Designing a minibinder against ribosomal protein uL24

The target is large ribosomal subunit protein uL24 from Cupriavidus taiwanensis.

Target sequence: MNKIRKGDEVIVLTGKDKGKRGTVQAVLGDKVAVQGVNIAKKHARPNPMLGTTGGVVDKVMPLHISNVALVDANGKPSRVGIKVEDGKRVRVLKTTGAVVAA

Starting binder: GELAEMLAEEFVYNVYLEIFKGGSEKDVERAFERWYKVYGKDNLREYREALERVAMMFLIIQTPKLSDDELEEFAERFLKIVDKLFKEHQ

Predicted starting complex, target first:
């Protein structure tokens, strides 16, 4: 079970985007793409096989998961723990104890 | 540059076909070998970075078309395929 999943609200912990918040758009192994974070613009040609339309597009630069944290209900970065509820593994925020929605 | 990115796009698309559309593992291998013949083993790290960027963009683009389970399956199987091919060519 991944501690950071698509749809999570995260905050950037280090680097030029430190303090920025955004929704995780995609996860690939230990890398994540976060909406509005670590974005470069590039001129790209269309690629219909991948569904890209070309022109000036966002070049998504992945972030390592160690450089982001989930945001708790108080707006603070939190680490994620795993616990078992009703035979299912669920994610919990260590700062508040709250269960992280799916 | 542009050729390396085009070859990365071809690779990612063939992985998608293998997982979801009845595509051949051999087509994935041929896409990798086309890159390898041009750039060789000295550029494997750079190629892996390109593949991961293209795969990440693909996951974002496919979000309205694929379920969360399908996106996760692609991500997991993509990395396994890349790990295998890179190990075989080091």
């Amino acid at each position: 079970m991944n501690k950071i999943r698509k749809g999570d609200e995260v905050i950037v912990l280090t680097g030029k985007d430190k303090g920025k918040r955004g929704t995780v758009q995609a996860v690939l192994g230990d890398k994540v793409a976060v909406q509005g974070v670590n974005i470069a613009k590039k001129h790209a040609r269309p690629n219909p096989m991948l569904g890209t339309t070309g022109g000036v597009v966002d070049k998504v630069m992945p972030l390592h998961i160690s450089n982001v944290a989930l945001v708790d209900a108080n707006g603070k970065p939190s680490r994620v723990g795993i616990k078992v509820e009703d035979g299912k593994r669920v994610r919990v925020l260590k700062t508040t104890g709250a269960v992280v929605a799916a | 540059g542009e050729l390396a990115e085009m070859l990365a796009e071809e690779f990612v698309y063939n992985v998608y076909l293998e997982i979801f559309k009845g595509g051949s593992e051999k087509d994935v291998e041929r896409a990798f070998e086309r890159w390898y013949k041009v750039y060789g083993k000295d550029n494997l790290r750079e190629y892996r970075e390109a593949l991961e960027r293209v795969a990440m963009m693909f996951l974002i683009i496919q979000t309205p078309k694929l379920s969360d389970d399908e996106l996760e399956e692609f991500a997991e199987r993509f990395l396994k395929i890349v790990d295998k091919l890179f190990k075989e060519h080091q």

All structures and binding outcomes here are computed predictions, not measurements.

1. Q: The template, our best design so far, is the starting binder. Its E2 and E5 form salt bridges with target R45 and K42 respectively, and A75 in helix 4 grazes target V27 and L28. If we introduce E2K+E5Q+A75I, should we expect better binding? A: No, expect a decline. I75 packs against target L28, but both salt bridges disappear. Removing acids from beside basic target residues may cost more than the added packing returns.

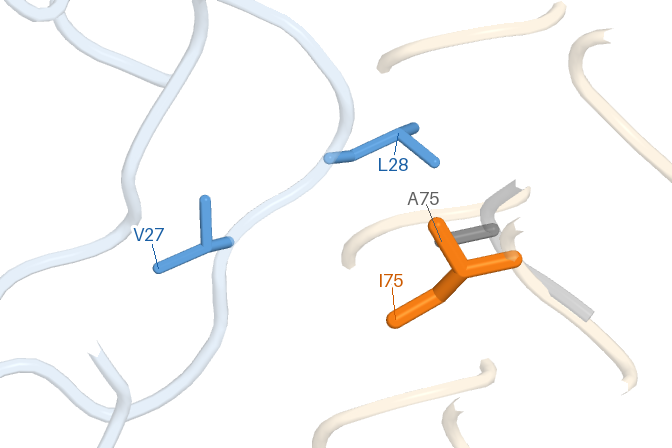
A75I beside target V27 and L28, with the old side chain gray, the new one orange and target residues blue. Throughout, dashed lines are the polar contacts of just the one model drawn; some don't hold up in repeat predictions, and the text doesn't count them.

2. Q: Binder E2, in a loop, pairs with target R45, while in helix 4, L71 brushes target K6 and L79 rests on target L28. Should E2D+L71A+L79N count as a predicted gain? A: No, it is predicted to lose binding. The shorter D2 hardly reaches target R45, A71 has no steady partner, and N79 only skims target L28 and G29. Shortening these side chains plausibly loosens the fit, despite new salt bridges elsewhere.

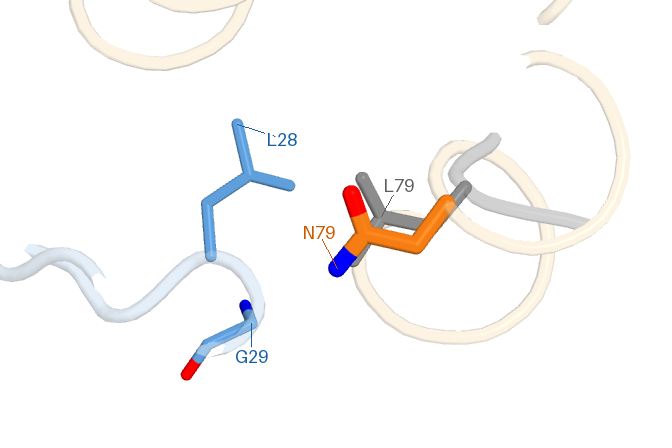
L79N with target L28 and G29.

3. Q: Binder E9 hydrogen-bonds to target N47 and touches L50. In helix 3, E52 meets target L28 and pairs with K31, while M56 lies across target A26, L28, K31, V32, A33 and P62. Does E9I+E52Y+M56N outperform the template in the model? A: No, it underperforms badly. The binder adopts a different pose, with Y52 and N56 against the target's K83 to G87 stretch and I9 lacking a steady contact. Polar asparagine probably suits the original, largely hydrophobic patch poorly, though the other swaps also remove anchors.

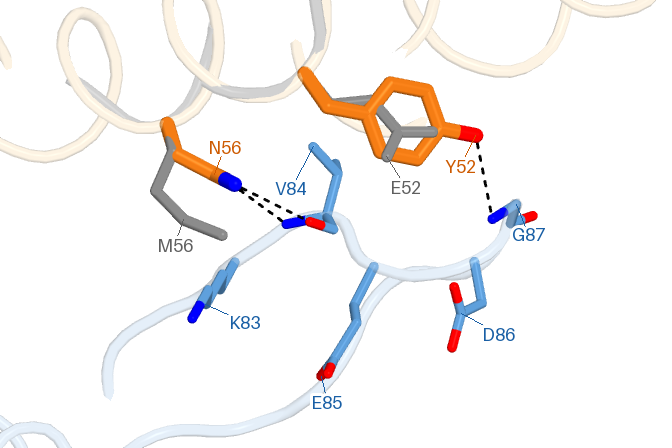
M56N and E52Y with target K83, V84, E85, D86 and G87, the old binder laid onto the new pose.

4. Q: Binder E52 pairs with target K31 and lies against L28, which binder A55 just touches. Should we expect E52L+A55Y to improve binding? A: No, expect a steep decline. The model cannot place the binder confidently, so new contacts are unknown. Leucine cannot make the salt bridge, and tyrosine may be too bulky beside target L28.

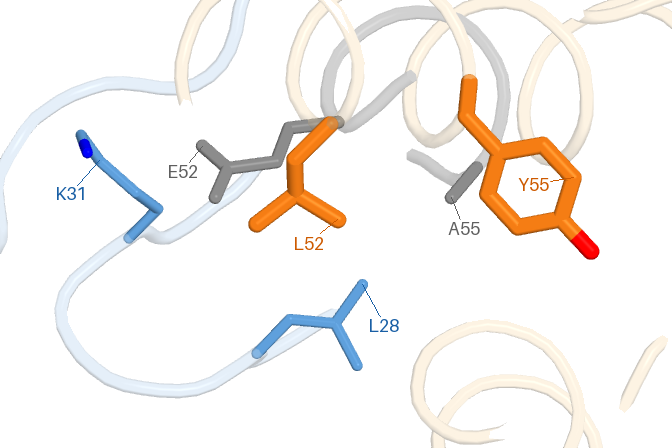
E52L and A55Y with target L28 and K31.

5. Q: Binder M6 leans on target R45, Y13 on target M49 and L50, and F58 on target L50. Is M6I+Y13Q+F58L a predicted gain-of-binding variant? A: No, predicted binding is about neutral. I6 keeps the contact with target R45, Q13 hydrogen-bonds to target N47 while touching M49, and L58 covers target M49 and L50. This loop apparently accepts other partners if its hydrophobic side chains stay covered.

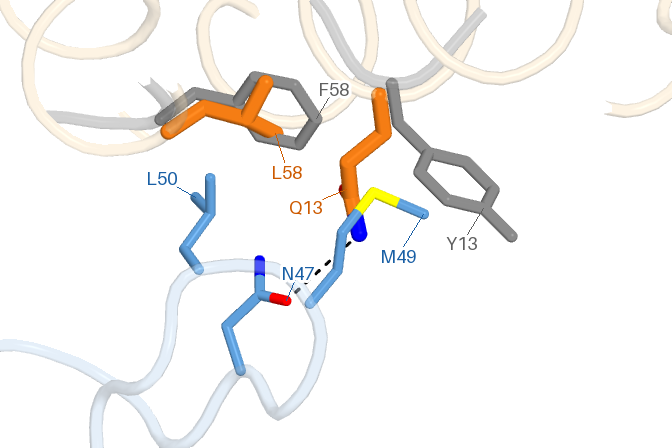
Y13Q and F58L with target N47, M49 and L50.

6. Q: In helix 1, binder E5 bridges to target K42 and V12 grazes target L50. Is E5G+V12T predicted to outperform the template? A: No, they perform alike. Neither new residue holds a steady contact, but binder E72 gains a salt bridge with target R5. The E5 bridge seems dispensable here, perhaps because other contacts compensate.

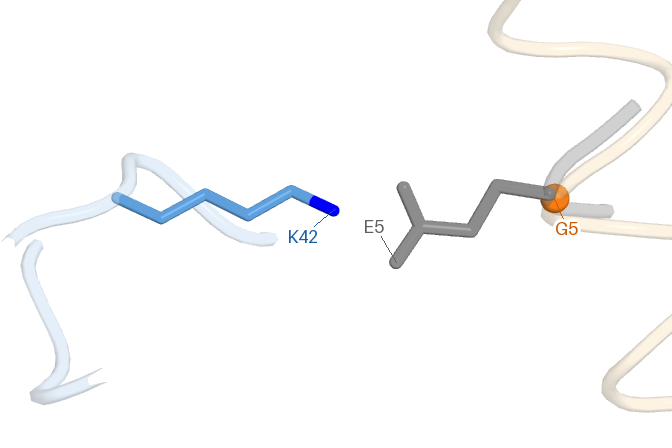
E5G with target K42.

7. Q: In helix 3, binder R53 touches target M61 and P62 and sits near the like charge of target K59. Binder L59 rests on target A26 and L28. If we introduce R53E+L59M, should we expect the binder to improve? A: Yes, improvement is expected, and this becomes the template. E53 forms a salt bridge with target K59 and still touches P62, while binder M59 keeps the contact with target A26. Turning repulsion into attraction is the likeliest explanation, although neither swap is tested alone.

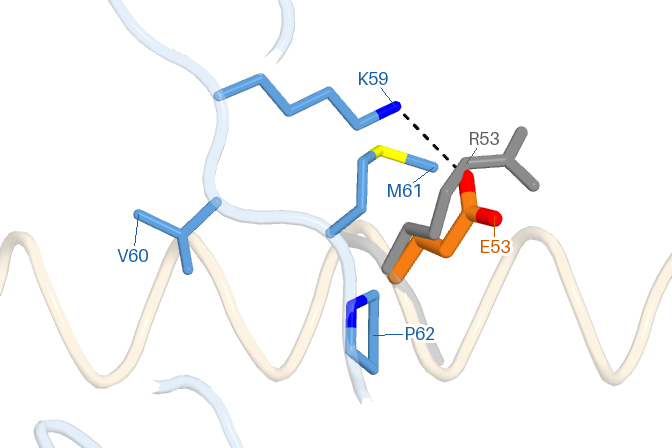
R53E with target K59, V60, M61 and P62.

8. Q: Binder M56 occupies the patch around target A26, A33 and P62, M57 lies on target K59 and V60, and F78 meets target L28. Should M56I+M57N+F78L be considered a predicted gain? A: Yes, it gains predicted binding, and these swaps join the template. I56 covers the same patch except target K31, N57 hydrogen-bonds to the backbone of target V60, and L78 stays on target L28. Binder E53 switches its salt bridge from target K59 to K42. Adding a hydrogen bond while preserving hydrophobic packing may account for the combined gain.

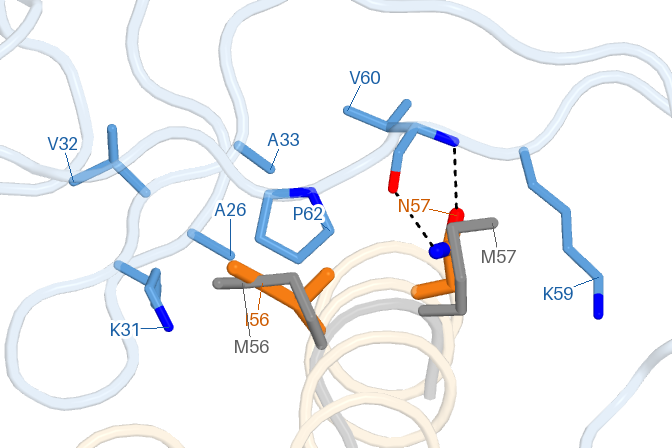
M56I and M57N with target A26, K31, V32, A33, K59, V60 and P62.

9. Q: Binder E52, A75 and L79 all touch target L28, and E52 pairs with target K31 while lying near the acidic D30. Does E52D+A75V+L79Q beat the template in the model? A: No, it underperforms. All three still touch target L28 and D52 keeps the salt bridge, so the contacts do not explain the decline.

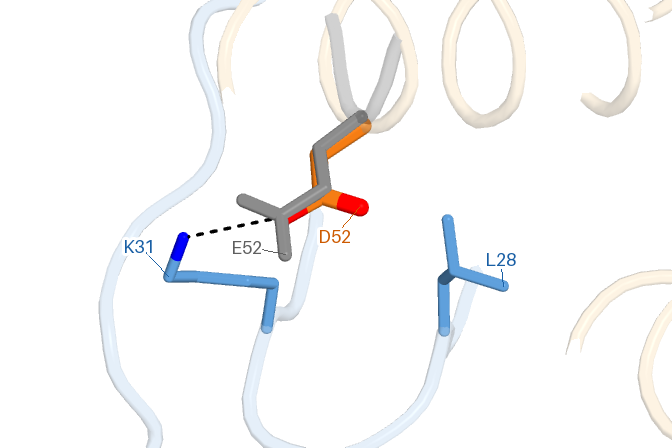
E52D with target L28 and K31.

10. Q: Binder M6 rests on target R45, E53 pairs with target K42 and touches M61, and A75 sits against target L28. Should we expect an improvement from M6L+E53S+A75M? A: No, expect a large decline. L6 hardly reaches target R45, S53 only brushes target V60 to P62, and M75 stays on target L28. Losing the acid beside the target's lysines is a likely contributor, and methionine may crowd position 75.

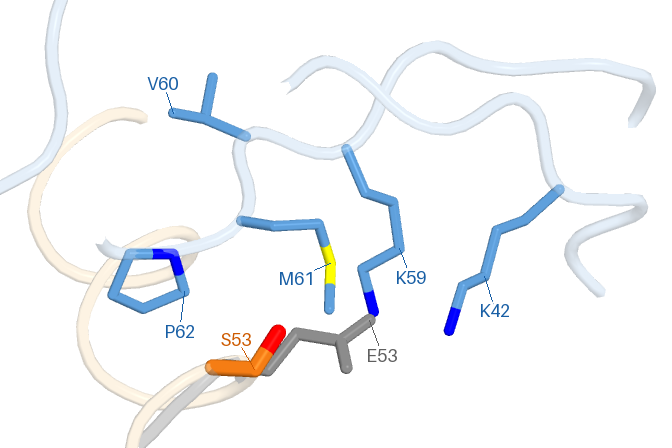
E53S with target K42, K59, V60, M61 and P62.

11. Q: Binder E5 now pairs with target K59, while A75 and L79 flank target L28. Is E5Q+A75T+L79A a predicted gain? A: No, it loses much of its predicted binding. T75 still meets target L28, but A79 barely does, and Q5 makes no salt bridge. Binder E9 also loses its bridge to target R45. Weaker charge pairing and thinner packing may add up, since losing the E5 bridge was tolerated in trial 6.

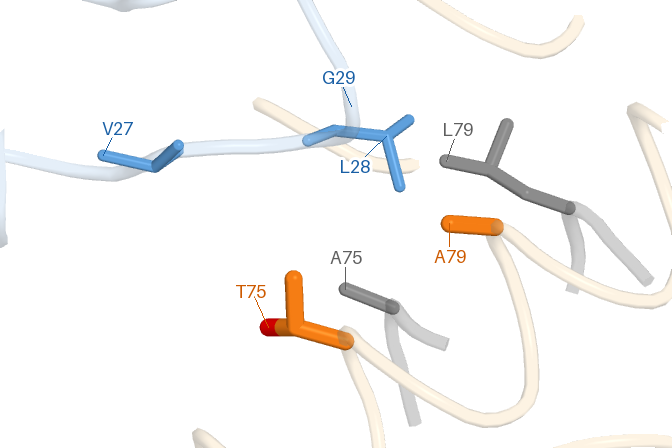
A75T and L79A with target V27, L28 and G29.

12. Q: Binder N57 bonds to the backbone of target V60, T63 skims target K6 and Q25, and L79 lies on target L28. Is N57Q+T63S+L79K predicted to outperform the template? A: No, they perform alike. Q57 preserves the hydrogen bond, S63 just touches target K6, and K79 moves onto target G29. Either amide appears to serve at 57, and leucine is evidently not essential at 79.

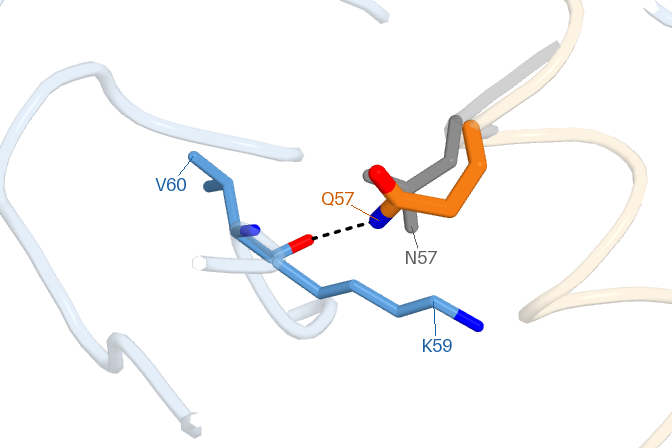
N57Q with target K59 and V60.

13. Q: Binder Y13 covers target M49 and L50, and A75 and L79 contact target L28. If we introduce Y13E+A75M+L79I, should we expect stronger binding? A: No, expect a sharp decline. M75 and I79 remain on target L28, but E13 touches only target L50. Helix 1 also loses the contact of M6 with target R45 and those of E9 with target N47 and L50. A charge beside this hydrophobic loop may unsettle the helix, though the helix 4 swaps could contribute too.

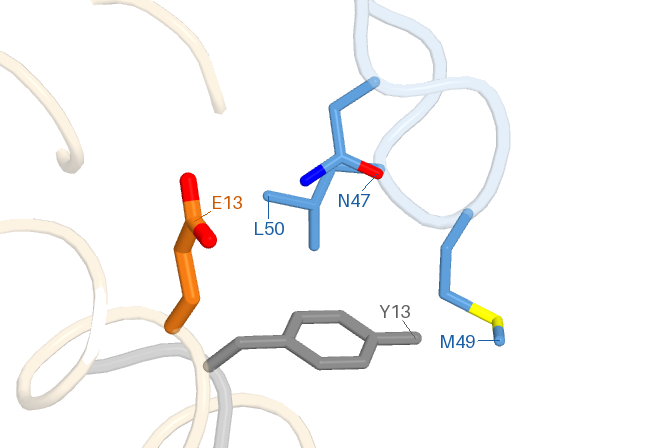
Y13E with target N47, M49 and L50.

14. Q: In helix 3, binder I61 grazes target L50, G51 and T52, and P64 has no steady partner. Should I61R+P64S count as a predicted gain? A: No, predicted binding is essentially unchanged. Neither new residue holds a steady contact, suggesting that these positions lie at the margin of the interface.

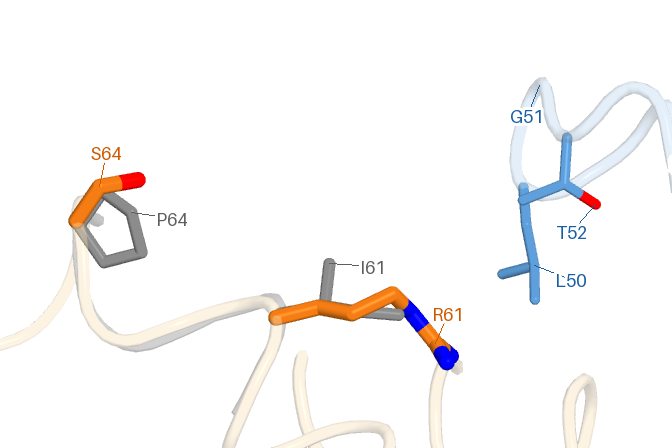
I61R and P64S with target L50, G51 and T52.

15. Q: Binder I61 lightly touches target L50 to T52, and L79 sits on target L28. Does I61L+L79E outperform the template in the model? A: No, the two are comparable. L61 skims target T52, and E79 lies against target L28 and G29. As with lysine earlier, a long side chain may supply packing here while its charged tip stays in solvent.

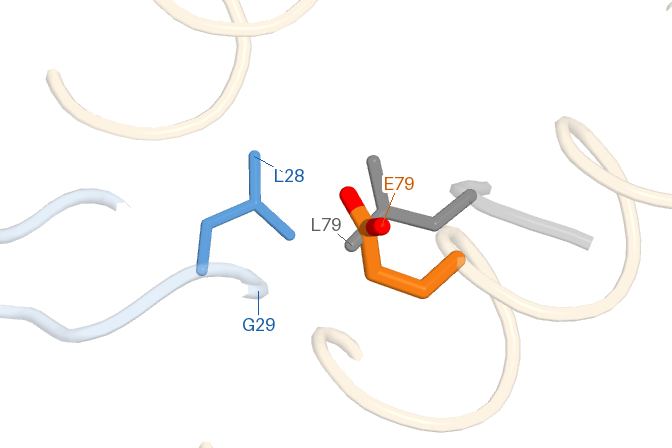
L79E with target L28 and G29.

16. Q: Binder Y13 covers target M49 and L50, F58 also meets target L50, and L71 brushes target K6. Should we expect Y13R+F58D+L71V to improve binding? A: No, expect a large drop. The pose shifts, R13 touches only target M49, D58 sits against target L50, and V71 has no steady contact. Binder E9 lets go of target N47 and L50. Charged groups are probably poor replacements for aromatic rings against this nonpolar surface.

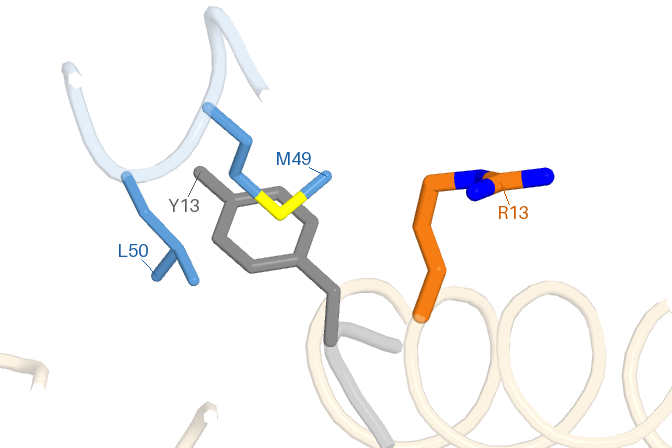
Y13R with target M49 and L50.

17. Q: Binder Y13 and F58 cover the target's M49 and L50 loop, and I56 sits on target A26, L28, V32, A33 and P62. Is Y13I+I56F+F58L a predicted gain-of-binding variant? A: No, it loses predicted binding. I13 and L58 keep the loop contacts and F56 extends to target V27 and K31, but the hydrogen bonds from binder E9 and N57 vanish. The larger ring may push its neighbors out of position, so wider contact need not mean a better fit.

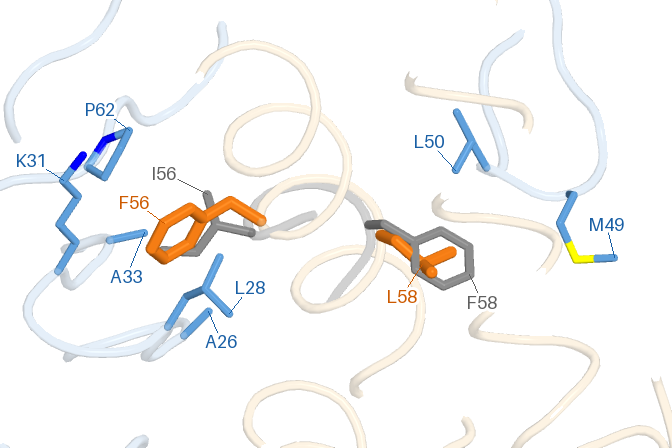
I56F and F58L with target A26, L28, K31, A33, M49, L50 and P62.

18. Q: Binder E52 pairs with target K31 near D30, and I56 occupies the adjacent hydrophobic patch. Is E52K+I56D predicted to outperform the template? A: No, it falls far short, and no reliable binding arrangement emerges. Lysine would bring a like charge toward target K31, and aspartate would be costly to bury. Either could disrupt docking.

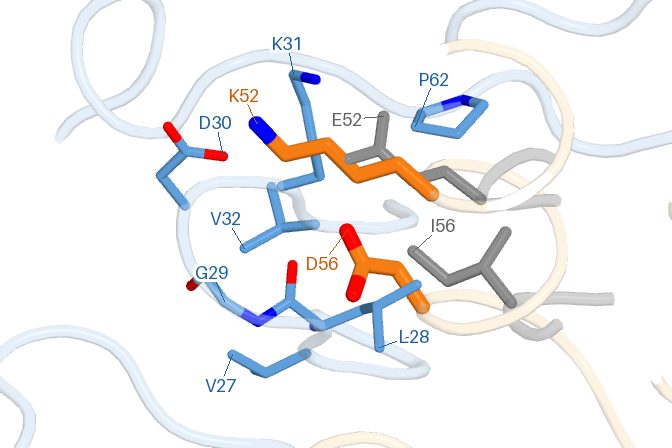
I56D and E52K with target V27, L28, G29, D30, K31, V32 and P62, the variant laid onto the earlier design's pose.

19. Q: Binder E52 contacts target L28 and K31, L71 grazes target K6, and L78 rests on target L28. If we introduce E52R+L71W+L78I, should we expect improvement? A: No, expect a severe decline. R52 pairs with target D30 instead, and W71 lies on target K6 and A26. However, I78 hardly reaches target L28, and binder I56 slips off target V32 and A33. The new contacts seem to come at the expense of the central fit.

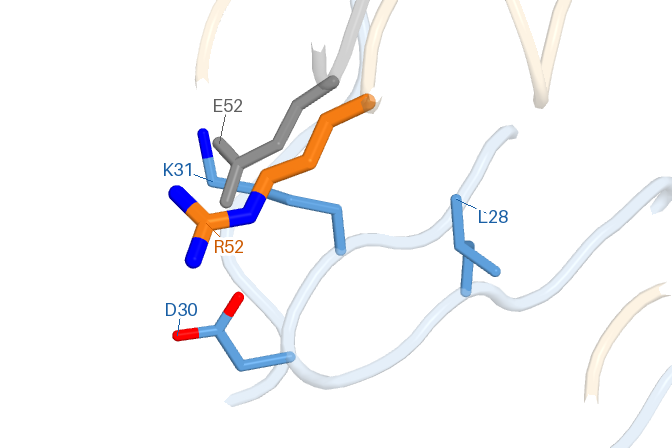
E52R with target L28, D30 and K31.

The best design is the template from trial 8, carrying R53E+M56I+M57N+L59M+F78L. It is predicted to bind better than the starting binder, with a confidently modelled interface.

Final binder: GELAEMLAEEFVYNVYLEIFKGGSEKDVERAFERWYKVYGKDNLREYREALEEVAINFMIIQTPKLSDDELEEFAERLLKIVDKLFKEHQ

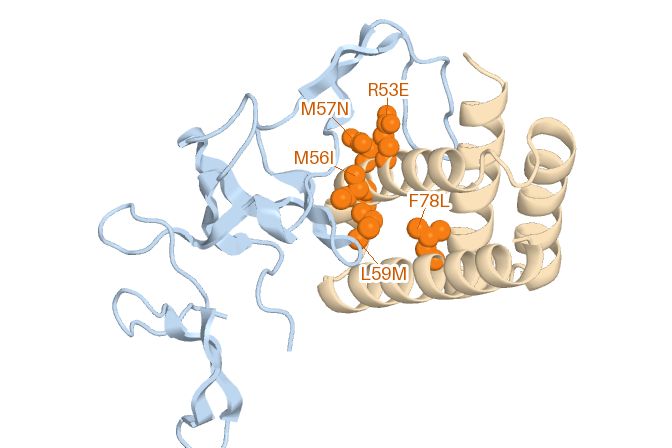
The whole final complex, with the target pale blue, the binder pale orange and side chains that differ from the start as orange spheres.

What does this target want from a binder? Because swaps came in groups, each preference is an inference. The predictions favor a medium-sized hydrophobic residue at binder position 56, such as isoleucine, on target A26, L28, V32, A33 and P62. Around it, they favor glutamate at 52 for target K31, glutamate at 53 for target K42 or K59, and an amide at 57 for the backbone of target V60. Nonpolar binder M59 and I60 extend the packing over target A26, Q25 and V60.

On one flank, they favor uncharged side chains at binder 13 and 58 over target M49 and L50, with binder E9 reaching target R45 and N47. On the other, binder A75 and L78 fit against target L28, and binder D68 pairs with target K6. Position 79 accepts leucine, lysine or glutamate, and 61, 63 and 64 appear forgiving.

The predictions argue against polar or bulky aromatic residues at binder 56, charges at 13 or 58, and losing the acid at 53. Every variant that replaces E52 or enlarges A75 is also predicted to bind less well, so both are best left in place.